# Interface mutations in a nanobody designed against a putative pterin-4-alpha-carbinolamine dehydratase

The starting design is a 123-residue nanobody that rests its CDR2 and CDR3 loops on a mostly helical surface of the target, a putative bacterial pterin-4-alpha-carbinolamine dehydratase. All structures and binding changes described here are computer predictions, not laboratory measurements.

Target sequence: MLLTEDKIKSALLQLNNWKLLDNRIEKKFVFTDFLESIQFINAVATIAETMQHHPEWSNVYNKVTVTLTTHDAGGITQKDITLAEKMDEIENSI

Starting nanobody: QVQLQESGGGLVQAGSSLRLACAATGSSISKFNMGWYRQAPGKQRGMVAIIKSSGRTEYADSVKGRFTISRDNAKNTVYLQMNSLKPEDTATYYCHARLLSVRGLLIIREDYWGQGTQVTVSS

Folding the sequences together gives this model.
Amino acid sequence: MLLTEDKIKSALLQLNNWKLLDNRIEKKFVFTDFLESIQFINAVATIAETMQHHPEWSNVYNKVTVTLTTHDAGGITQKDITLAEKMDEIENSI
Amino acid sequence: QVQLQESGGGLVQAGSSLRLACAATGSSISKFNMGWYRQAPGKQRGMVAIIKSSGRTEYADSVKGRFTISRDNAKNTVYLQMNSLKPEDTATYYCHARLLSVRGLLIIREDYWGQGTQVTVSS
């Protein structure tokens, strides 16, 4: 189920540096080196596969750019918020 | 489950060197972030040096240039080489291990501490 704009904005206040771009949320994660960025990606991959909800992302050296949306819903759902929360938690644990 | 055993502490004169070792048992430390922390009487436990699973190191300002942390994953051991020791380095030194793992939706952070080894630096 699509989240209302008010619910999205409220969720973003609890997230760390995610921004709303149209019908998606985006964050660029910056790590100390390539291997830490890969450690992040591998940890997130387990969460994403368990949820059956996968990010659109790219990795350049120590940077991972992530975009989250729910394609078959046409916008942002709770799955996007939940995955973003897990990504923030993993970032803080690296 | 990881158990950590520090060794190499002792009483030395200022300007001397010591090498601490932290031997781990129970699991390989190759995926762990490892560290050395110290606590002097009446002070809070503070970070001395960290070596991440990637090999990246971080040091407290008070020890930069004098202390070197290293790891030997084949021996499951982490070292702290302490050069140019000063009386203010006197403390109990603790080995620390931290592992991040993920199972399903659970993000698991494990922290393990050794018993500590005393380092005393006389003037």

Numbering runs sequentially along each chain and follows no antibody scheme. In CDR2, Lys52 forms a salt bridge with target Glu36, while Ser54 and Arg56 lie against target Leu35 and Thr32, respectively. In CDR3, Val102 sits on target Ala43, Thr46 and Ile47, and the backbones of Gly104 and Leu105 hydrogen-bond to target Thr50 and Lys86. Ile107 covers target Lys86, Glu89 and Ile90, and Leu100 and Arg109 meet target Ser93.

## 1. Positions 100 and 105

Mutating leucine 100 to phenylalanine and leucine 105 to methionine gives a better predicted binder than the starting design. Whereas Leu100 reaches only target Ser93, the aromatic ring also contacts Gln39, Ala43, Ile90 and Ile94. Met105 keeps leucine's contacts with target Thr50, Met51 and Lys86 and adds Ile47. Broader nonpolar packing probably outweighs the loss of the Gly104 hydrogen bond and of some packing by binder Ser54 and Ile107. This variant becomes the current lead.

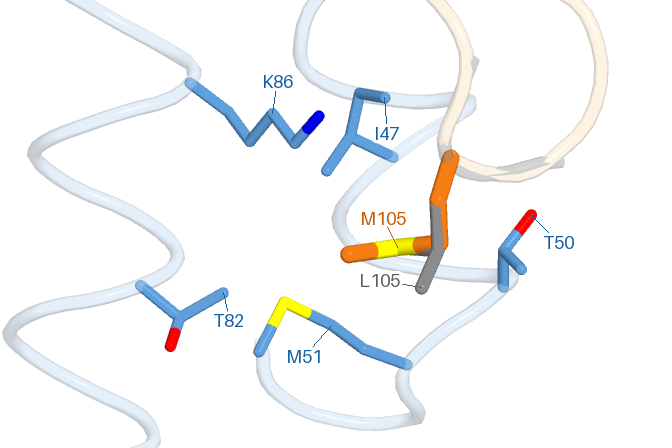
Leucine 105 (gray) to methionine (orange), with target Ile47, Thr50, Met51, Thr82 and Lys86 in blue. Throughout, dashed lines are the polar contacts of just the one model drawn; a bond that most other predictions lack is treated as absent in the text.

## 2. Positions 54, 56 and 100

With serine 54 to arginine, arginine 56 to aspartate and phenylalanine 100 to asparagine, predicted binding is greatly reduced. No reliable complex emerges, so any explanation rests on the current lead. There, Arg56 pairs with target Asp33, which an aspartate would likely repel, and Phe100 covers a largely nonpolar patch ill suited to a small amide.

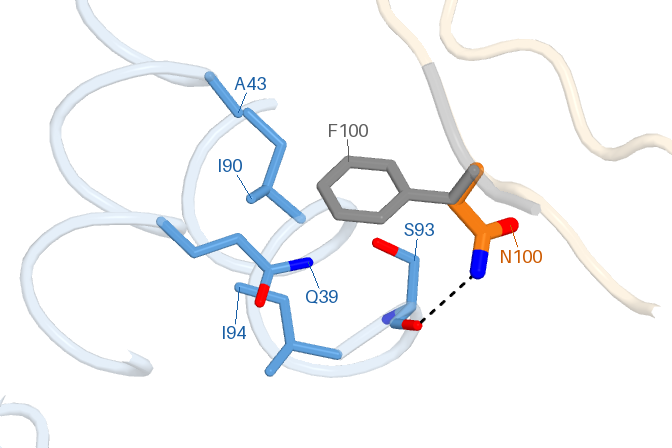
Phenylalanine 100 to asparagine, with target Gln39, Ala43, Ile90, Ser93 and Ile94.

## 3. Positions 56 and 104

Arginine 56 to lysine, combined with glycine 104 to proline, is computed to be strongly unfavorable. The nanobody cannot be placed with confidence. Lysine retains the charge that attracts target Asp33, but proline restricts the backbone where Gly104 skims target Thr46, Ile47 and Thr50. Loop distortion is plausible, although the mutations are not tested separately.

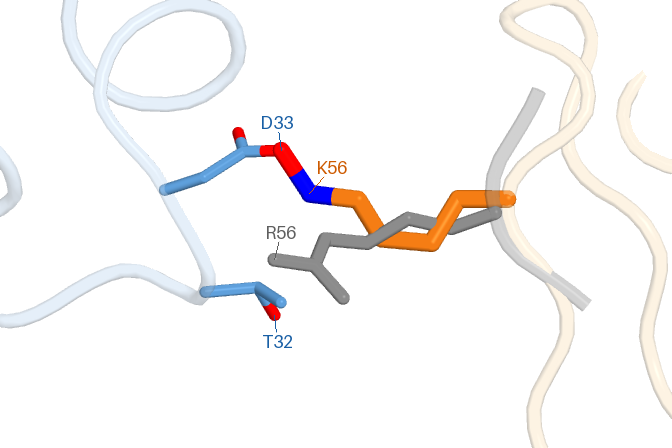
Arginine 56 to lysine, with target Thr32 and Asp33.

## 4. Positions 52 and 107

The variant carrying lysine 52 to arginine and isoleucine 107 to leucine is a poorer predicted binder. Arg52 only grazes target Glu36 and Ile94, losing the salt bridge despite keeping the charge. Leu107 still meets target Glu89 and Ile90, but binder Phe100 loses its packing against target Gln39 and Ile94. Side-chain shape appears to matter even when the chemistry is conserved.

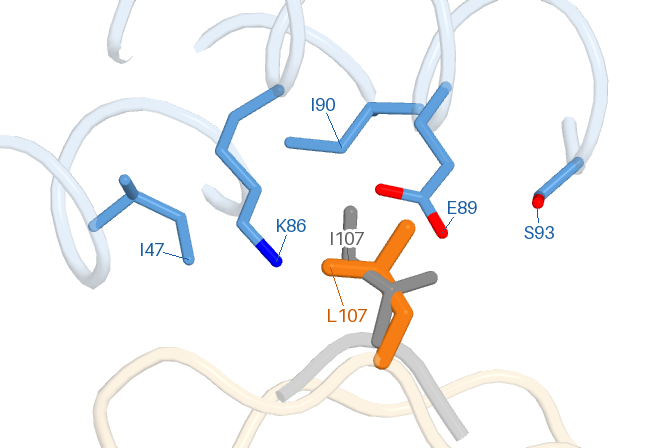
Isoleucine 107 to leucine, with target Ile47, Lys86, Glu89, Ile90 and Ser93.

## 5. Positions 106 and 109

Changing leucine 106 to aspartate and arginine 109 to isoleucine is predicted to be helpful. Residue 106 remains in marginal contact with target Ile47, and residue 109 exchanges a hydrogen bond to target Ser93 for a light touch. The Gly104 backbone regains its hydrogen bond to target Thr50, so the benefit may lie in how the loop settles. Both mutations enter the current lead.

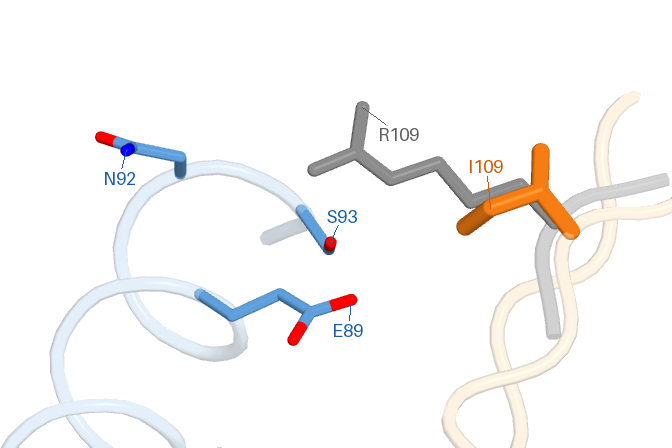
Arginine 109 to isoleucine, with target Glu89, Asn92 and Ser93.

## 6. Positions 102, 104 and 107

Together, valine 102 to leucine, glycine 104 to alanine and isoleucine 107 to valine give a much poorer predicted binder, with no dependable binding geometry. In the current lead, these residues engage target Ala43, Thr46, Ile47 and Thr50 on one helical stretch and Glu89 and Ile90 on another. Each mutation adds or removes a single carbon, which suggests a tight fit somewhere along this loop.

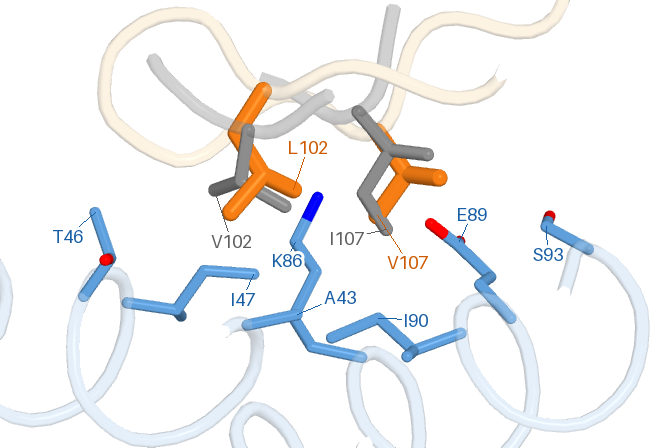
Valine 102 to leucine and isoleucine 107 to valine, with target residues including Ala43, Ile47, Glu89 and Ile90.

## 7. Positions 32 and 110

Phenylalanine 32 to histidine, paired with glutamate 110 to arginine, is computed to be unfavorable. Neither the CDR1 position nor the CDR3 position contacts the target consistently, before or after mutation. The contacts do not explain this result.

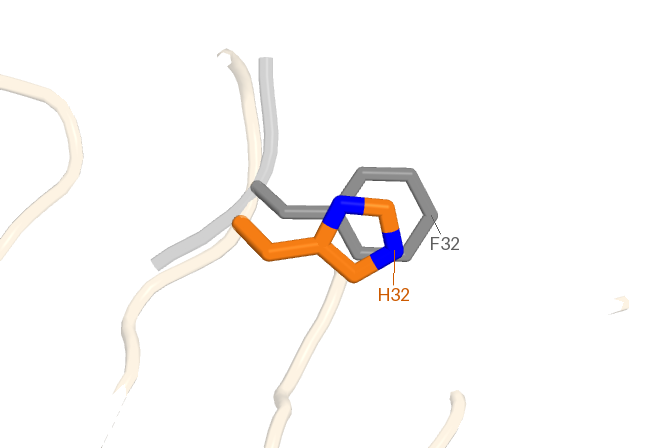
Phenylalanine 32 to histidine, with no target residue near enough to draw.

## 8. Positions 29, 53 and 54

With isoleucine 29 to valine, serine 53 to isoleucine and serine 54 to threonine, predicted binding is improved. Residue 29 makes no steady contact in either form. Ile53 brushes target Gln39, where serine had no lasting partner, and Thr54 lies against target Leu35 as serine did. Extra nonpolar surface in CDR2 may contribute, although no mutation is isolated. All three pass into the current lead.

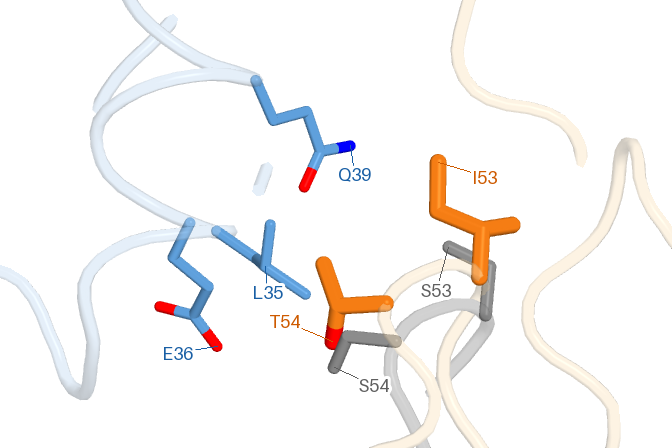
Serine 54 to threonine and serine 53 to isoleucine, with target Leu35, Glu36 and Gln39.

## 9. Positions 54 and 109

Mutating threonine 54 to serine and isoleucine 109 to tyrosine is predicted to be very harmful. Residue 54 leaves target Leu35 to hydrogen-bond with Glu36, and Tyr109 adds a hydrogen bond to target Ser93. Binder Lys52 shifts from target Glu36 to the Ile94 backbone, while the salt bridge of binder Arg56 moves from target Asp33 to Glu36. Met105 also loses packing against target Lys86. The new polar contacts apparently fail to compensate for this rearrangement.

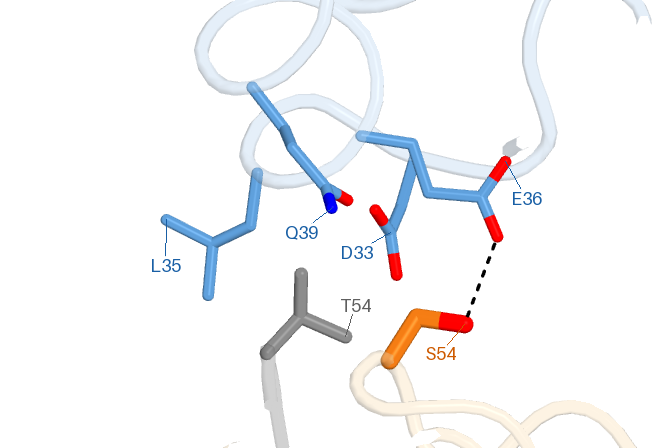
Threonine 54 to serine, with target Asp33, Leu35, Glu36 and Gln39.

## 10. Positions 102 and 106

Combining valine 102 to leucine with aspartate 106 to tyrosine sharply reduces predicted binding. Leu102 retains target Ala43, Thr46 and Ile47, and the faint contact of residue 106 moves from target Ile47 to Lys86. Elsewhere, Met105 loses its packing against target Ile47, and Arg56 its salt bridge to target Asp33. Either larger side chain could be disturbing how the nanobody sits.

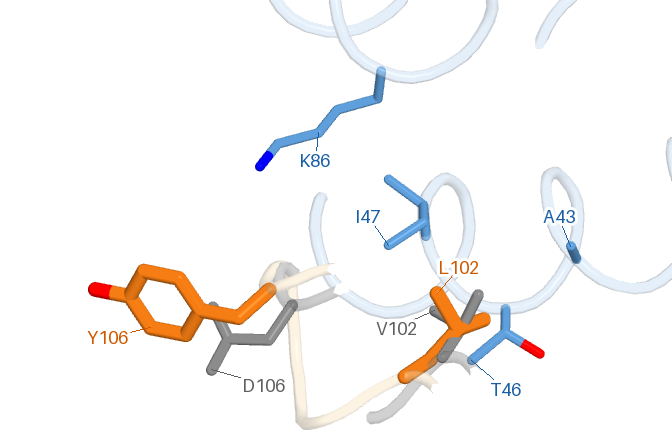
Valine 102 to leucine and aspartate 106 to tyrosine, with target Ala43, Thr46, Ile47 and Lys86.

## 11. Positions 52 and 109

Lysine 52 to glycine, together with isoleucine 109 to leucine, yields a poorer predicted binder. Leucine rests against target Ser93 as isoleucine does in the current lead. Glycine cannot form the salt bridge to target Glu36, and the bridge between binder Arg56 and target Asp33 also disappears. Weaker pairing with this acidic patch is a likely cause.

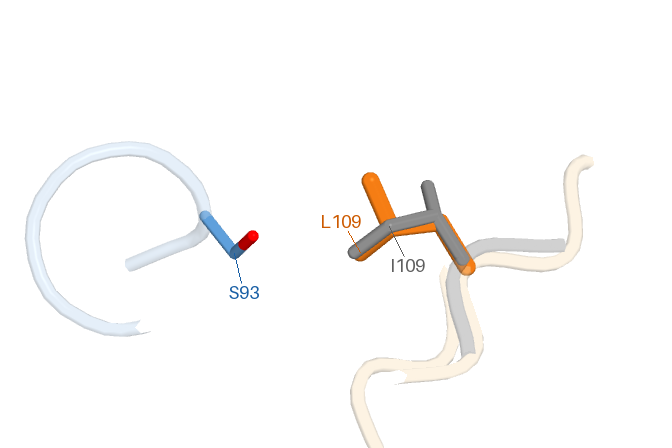
Isoleucine 109 to leucine, with target Ser93.

## 12. Positions 56 and 109

Changing arginine 56 to tyrosine and isoleucine 109 to threonine leaves predicted binding essentially unchanged. Tyr56 stays against target Thr32 without the salt bridge to Asp33, and Thr109 makes lighter contact with target Ser93. Binder Ile107 gains packing against target Lys86. The Arg56 salt bridge thus seems dispensable, or at least readily offset. The current lead is retained.

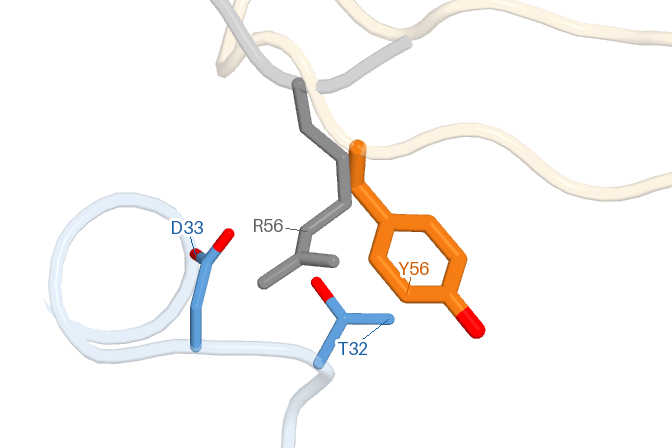
Arginine 56 to tyrosine, with target Thr32 and Asp33.

## 13. Positions 100 and 104

The pairing of phenylalanine 100 to leucine with glycine 104 to serine is computed to be highly unfavorable. Leu100 keeps target Ser93 but gives up Ala43, Ile90 and Ile94. Ser104 makes a backbone hydrogen bond to target Thr50, which glycine only grazes in the current lead, and binder Ile107 gains target Ile47 and Lys86. Lost aromatic packing may outweigh these gains, though replacing glycine could carry its own cost.

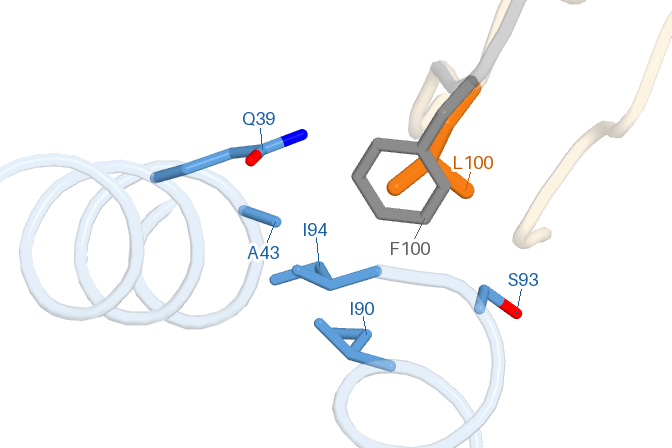
Phenylalanine 100 to leucine, with target Gln39, Ala43, Ile90, Ser93 and Ile94.

## 14. Positions 100 and 104

The variant with phenylalanine 100 to tyrosine and glycine 104 to aspartate is a far poorer predicted binder. Tyr100 preserves the ring's contacts, Asp104 lightly touches target Ile47 and Thr50, and binder Ile107 gains target Ile47, so the contacts offer little explanation. Placing a hydroxyl or a charge beside nonpolar surface may be costly, as may losing glycine's flexibility.

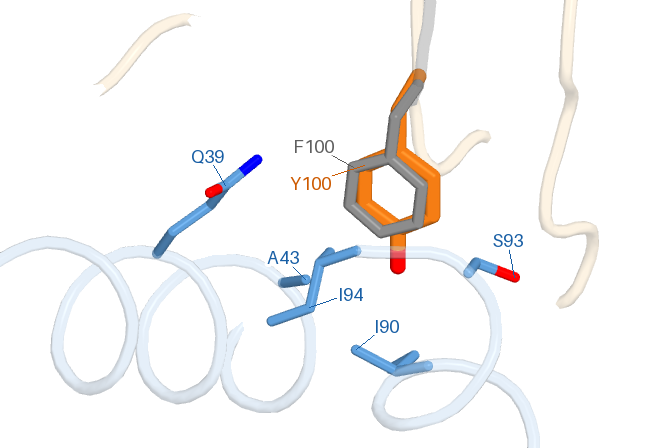
Phenylalanine 100 to tyrosine, with target Gln39, Ala43, Ile90, Ser93 and Ile94.

## 15. Positions 56, 102 and 104

Arginine 56 to tyrosine, valine 102 to tyrosine and glycine 104 to leucine are jointly predicted to be severely harmful. The nanobody's placement becomes uncertain. Because Tyr56 is tolerated in variant 12, suspicion falls on the CDR3 mutations, which introduce bulk where small residues face target Ala43, Thr46, Ile47 and Thr50.

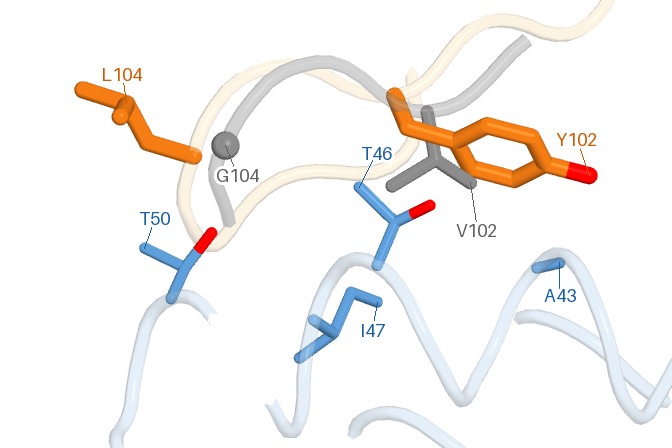
Valine 102 to tyrosine and glycine 104 to leucine, with target Ala43, Thr46, Ile47 and Thr50.

## 16. Positions 32 and 111

Phenylalanine 32 to histidine, paired with aspartate 111 to glutamate, is computed to be favorable. Neither position has a steady target contact before or after, but binder Arg98 gains a hydrogen bond to the backbone of target Ser93, suggesting an indirect effect on CDR3. His32 also occurs in the unfavorable variant 7, so the partner mutation or the background probably matters. Both mutations join the current lead.

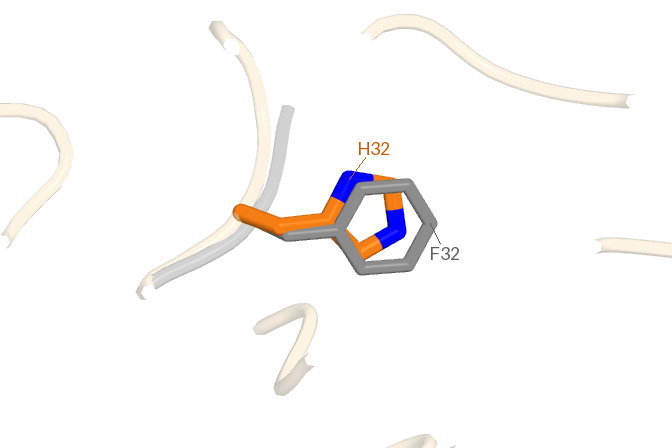
Phenylalanine 32 to histidine, with no target residue within drawing range.

## 17. Positions 98 and 107

After mutation of arginine 98 to serine and isoleucine 107 to methionine, predicted binding is markedly reduced. The short serine loses the hydrogen bond to the target Ser93 backbone, while Met107 retains target Glu89 and Ile90. Lys52 also loses its salt bridge to target Glu36, and Phe100 its packing against target Ile94, consistent with a disturbance spreading across both loops.

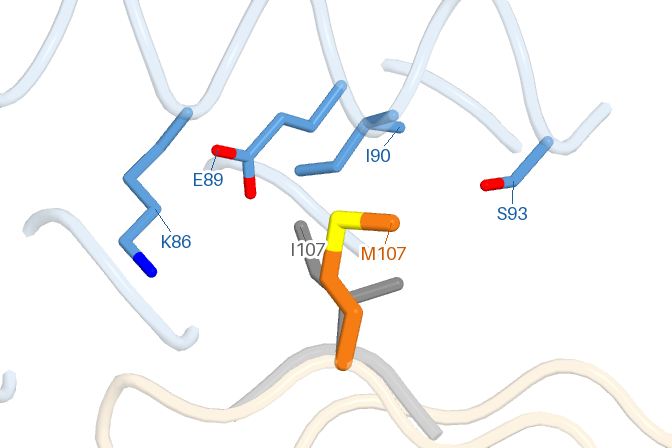
Isoleucine 107 to methionine, with target Lys86, Glu89, Ile90 and Ser93.

## 18. Positions 52, 104 and 109

Lysine 52 to alanine, glycine 104 to tryptophan and isoleucine 109 to glutamine produce a much poorer predicted binder. Ala52 cannot pair with target Glu36, Trp104 leans on target Thr50 without the backbone hydrogen bond, and binder Ile53 loses packing against target Gln39. These losses seem to outweigh new contacts, including a hydrogen bond from Gln109 to target Ser93 and a salt bridge from Arg56 to target Glu36.

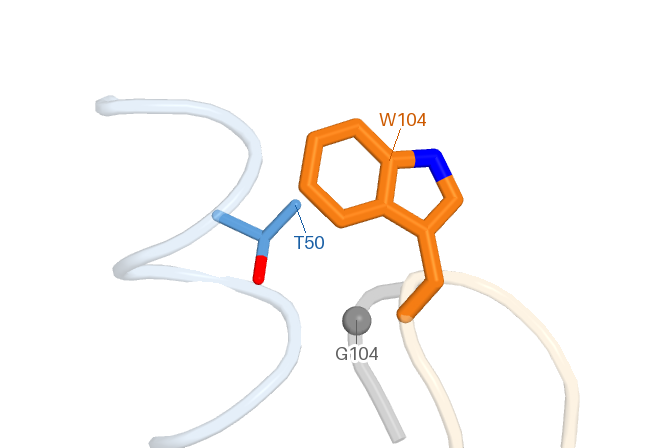
Glycine 104 to tryptophan, with target Thr50.

## 19. Positions 107 and 109

Changing isoleucine 107 to lysine and isoleucine 109 to methionine is computed to be strongly unfavorable. Lys107 trades packing against target Glu89 and Ile90 for a hydrogen bond to Ser93, forming no salt bridge with the glutamate. Residue 109 still just skims target Ser93, and binder Phe100 loses target Ile94. Reduced nonpolar coverage probably underlies the decline.

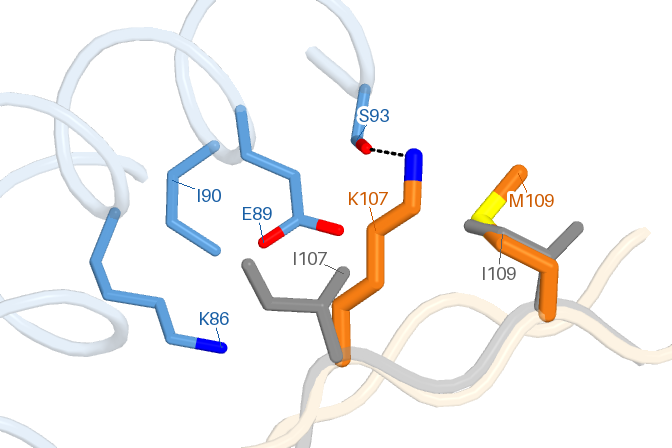
Isoleucine 107 to lysine and isoleucine 109 to methionine, with target Lys86, Glu89, Ile90 and Ser93.

## Final design and target preferences

Variant 16 is the best overall, accumulating the mutations of variants 1, 5, 8 and 16. It is a far better predicted binder than the starting design, and its interface is modelled with confidence.

Final nanobody: QVQLQESGGGLVQAGSSLRLACAATGSSVSKHNMGWYRQAPGKQRGMVAIIKITGRTEYADSVKGRFTISRDNAKNTVYLQMNSLKPEDTATYYCHARLFSVRGMDIIIEEYWGQGTQVTVSS

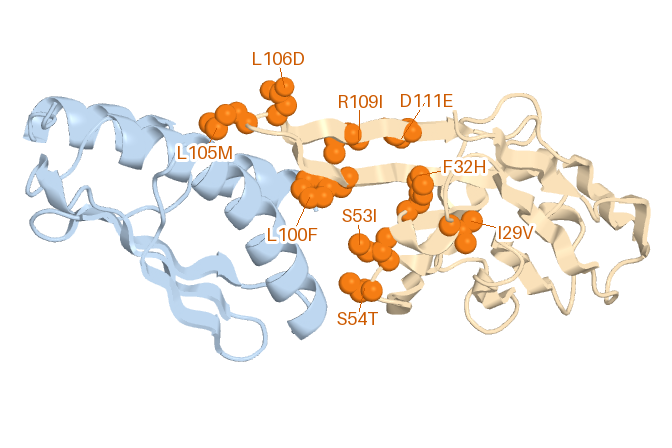
The whole final complex, with the target pale blue, the nanobody pale orange and side chains that differ from the start as orange spheres.

The predictions favor a closely fitted, nonpolar CDR3 surface across the target helices. Phe100 supplies an aromatic ring for target Ala43, Ile90, Ser93 and Ile94, and compact Val102 fits target Ala43, Thr46 and Ile47. Flexible Met105 spans target Ile47, Thr50, Met51 and Lys86, while branched Ile107 covers target Glu89 and Ile90. Hydrogen bonds accompany this packing, from the Gly104 and Met105 backbones to target Thr50 and Lys86, and from Arg98 to the target Ser93 backbone.

In CDR2, the predictions favor Lys52 opposite target Glu36, with Ile53 and Thr54 against target Gln39 and Leu35. Position 56 appears to accept arginine or tyrosine beside target Thr32.

Because mutations are always tested in groups, these individual preferences remain inferences. The predictions argue against replacing Gly104, enlarging Val102, making residue 100 smaller or more polar, and exchanging Lys52 or Ile107 even conservatively. They also disfavor trading nonpolar packing for additional hydrogen bonds.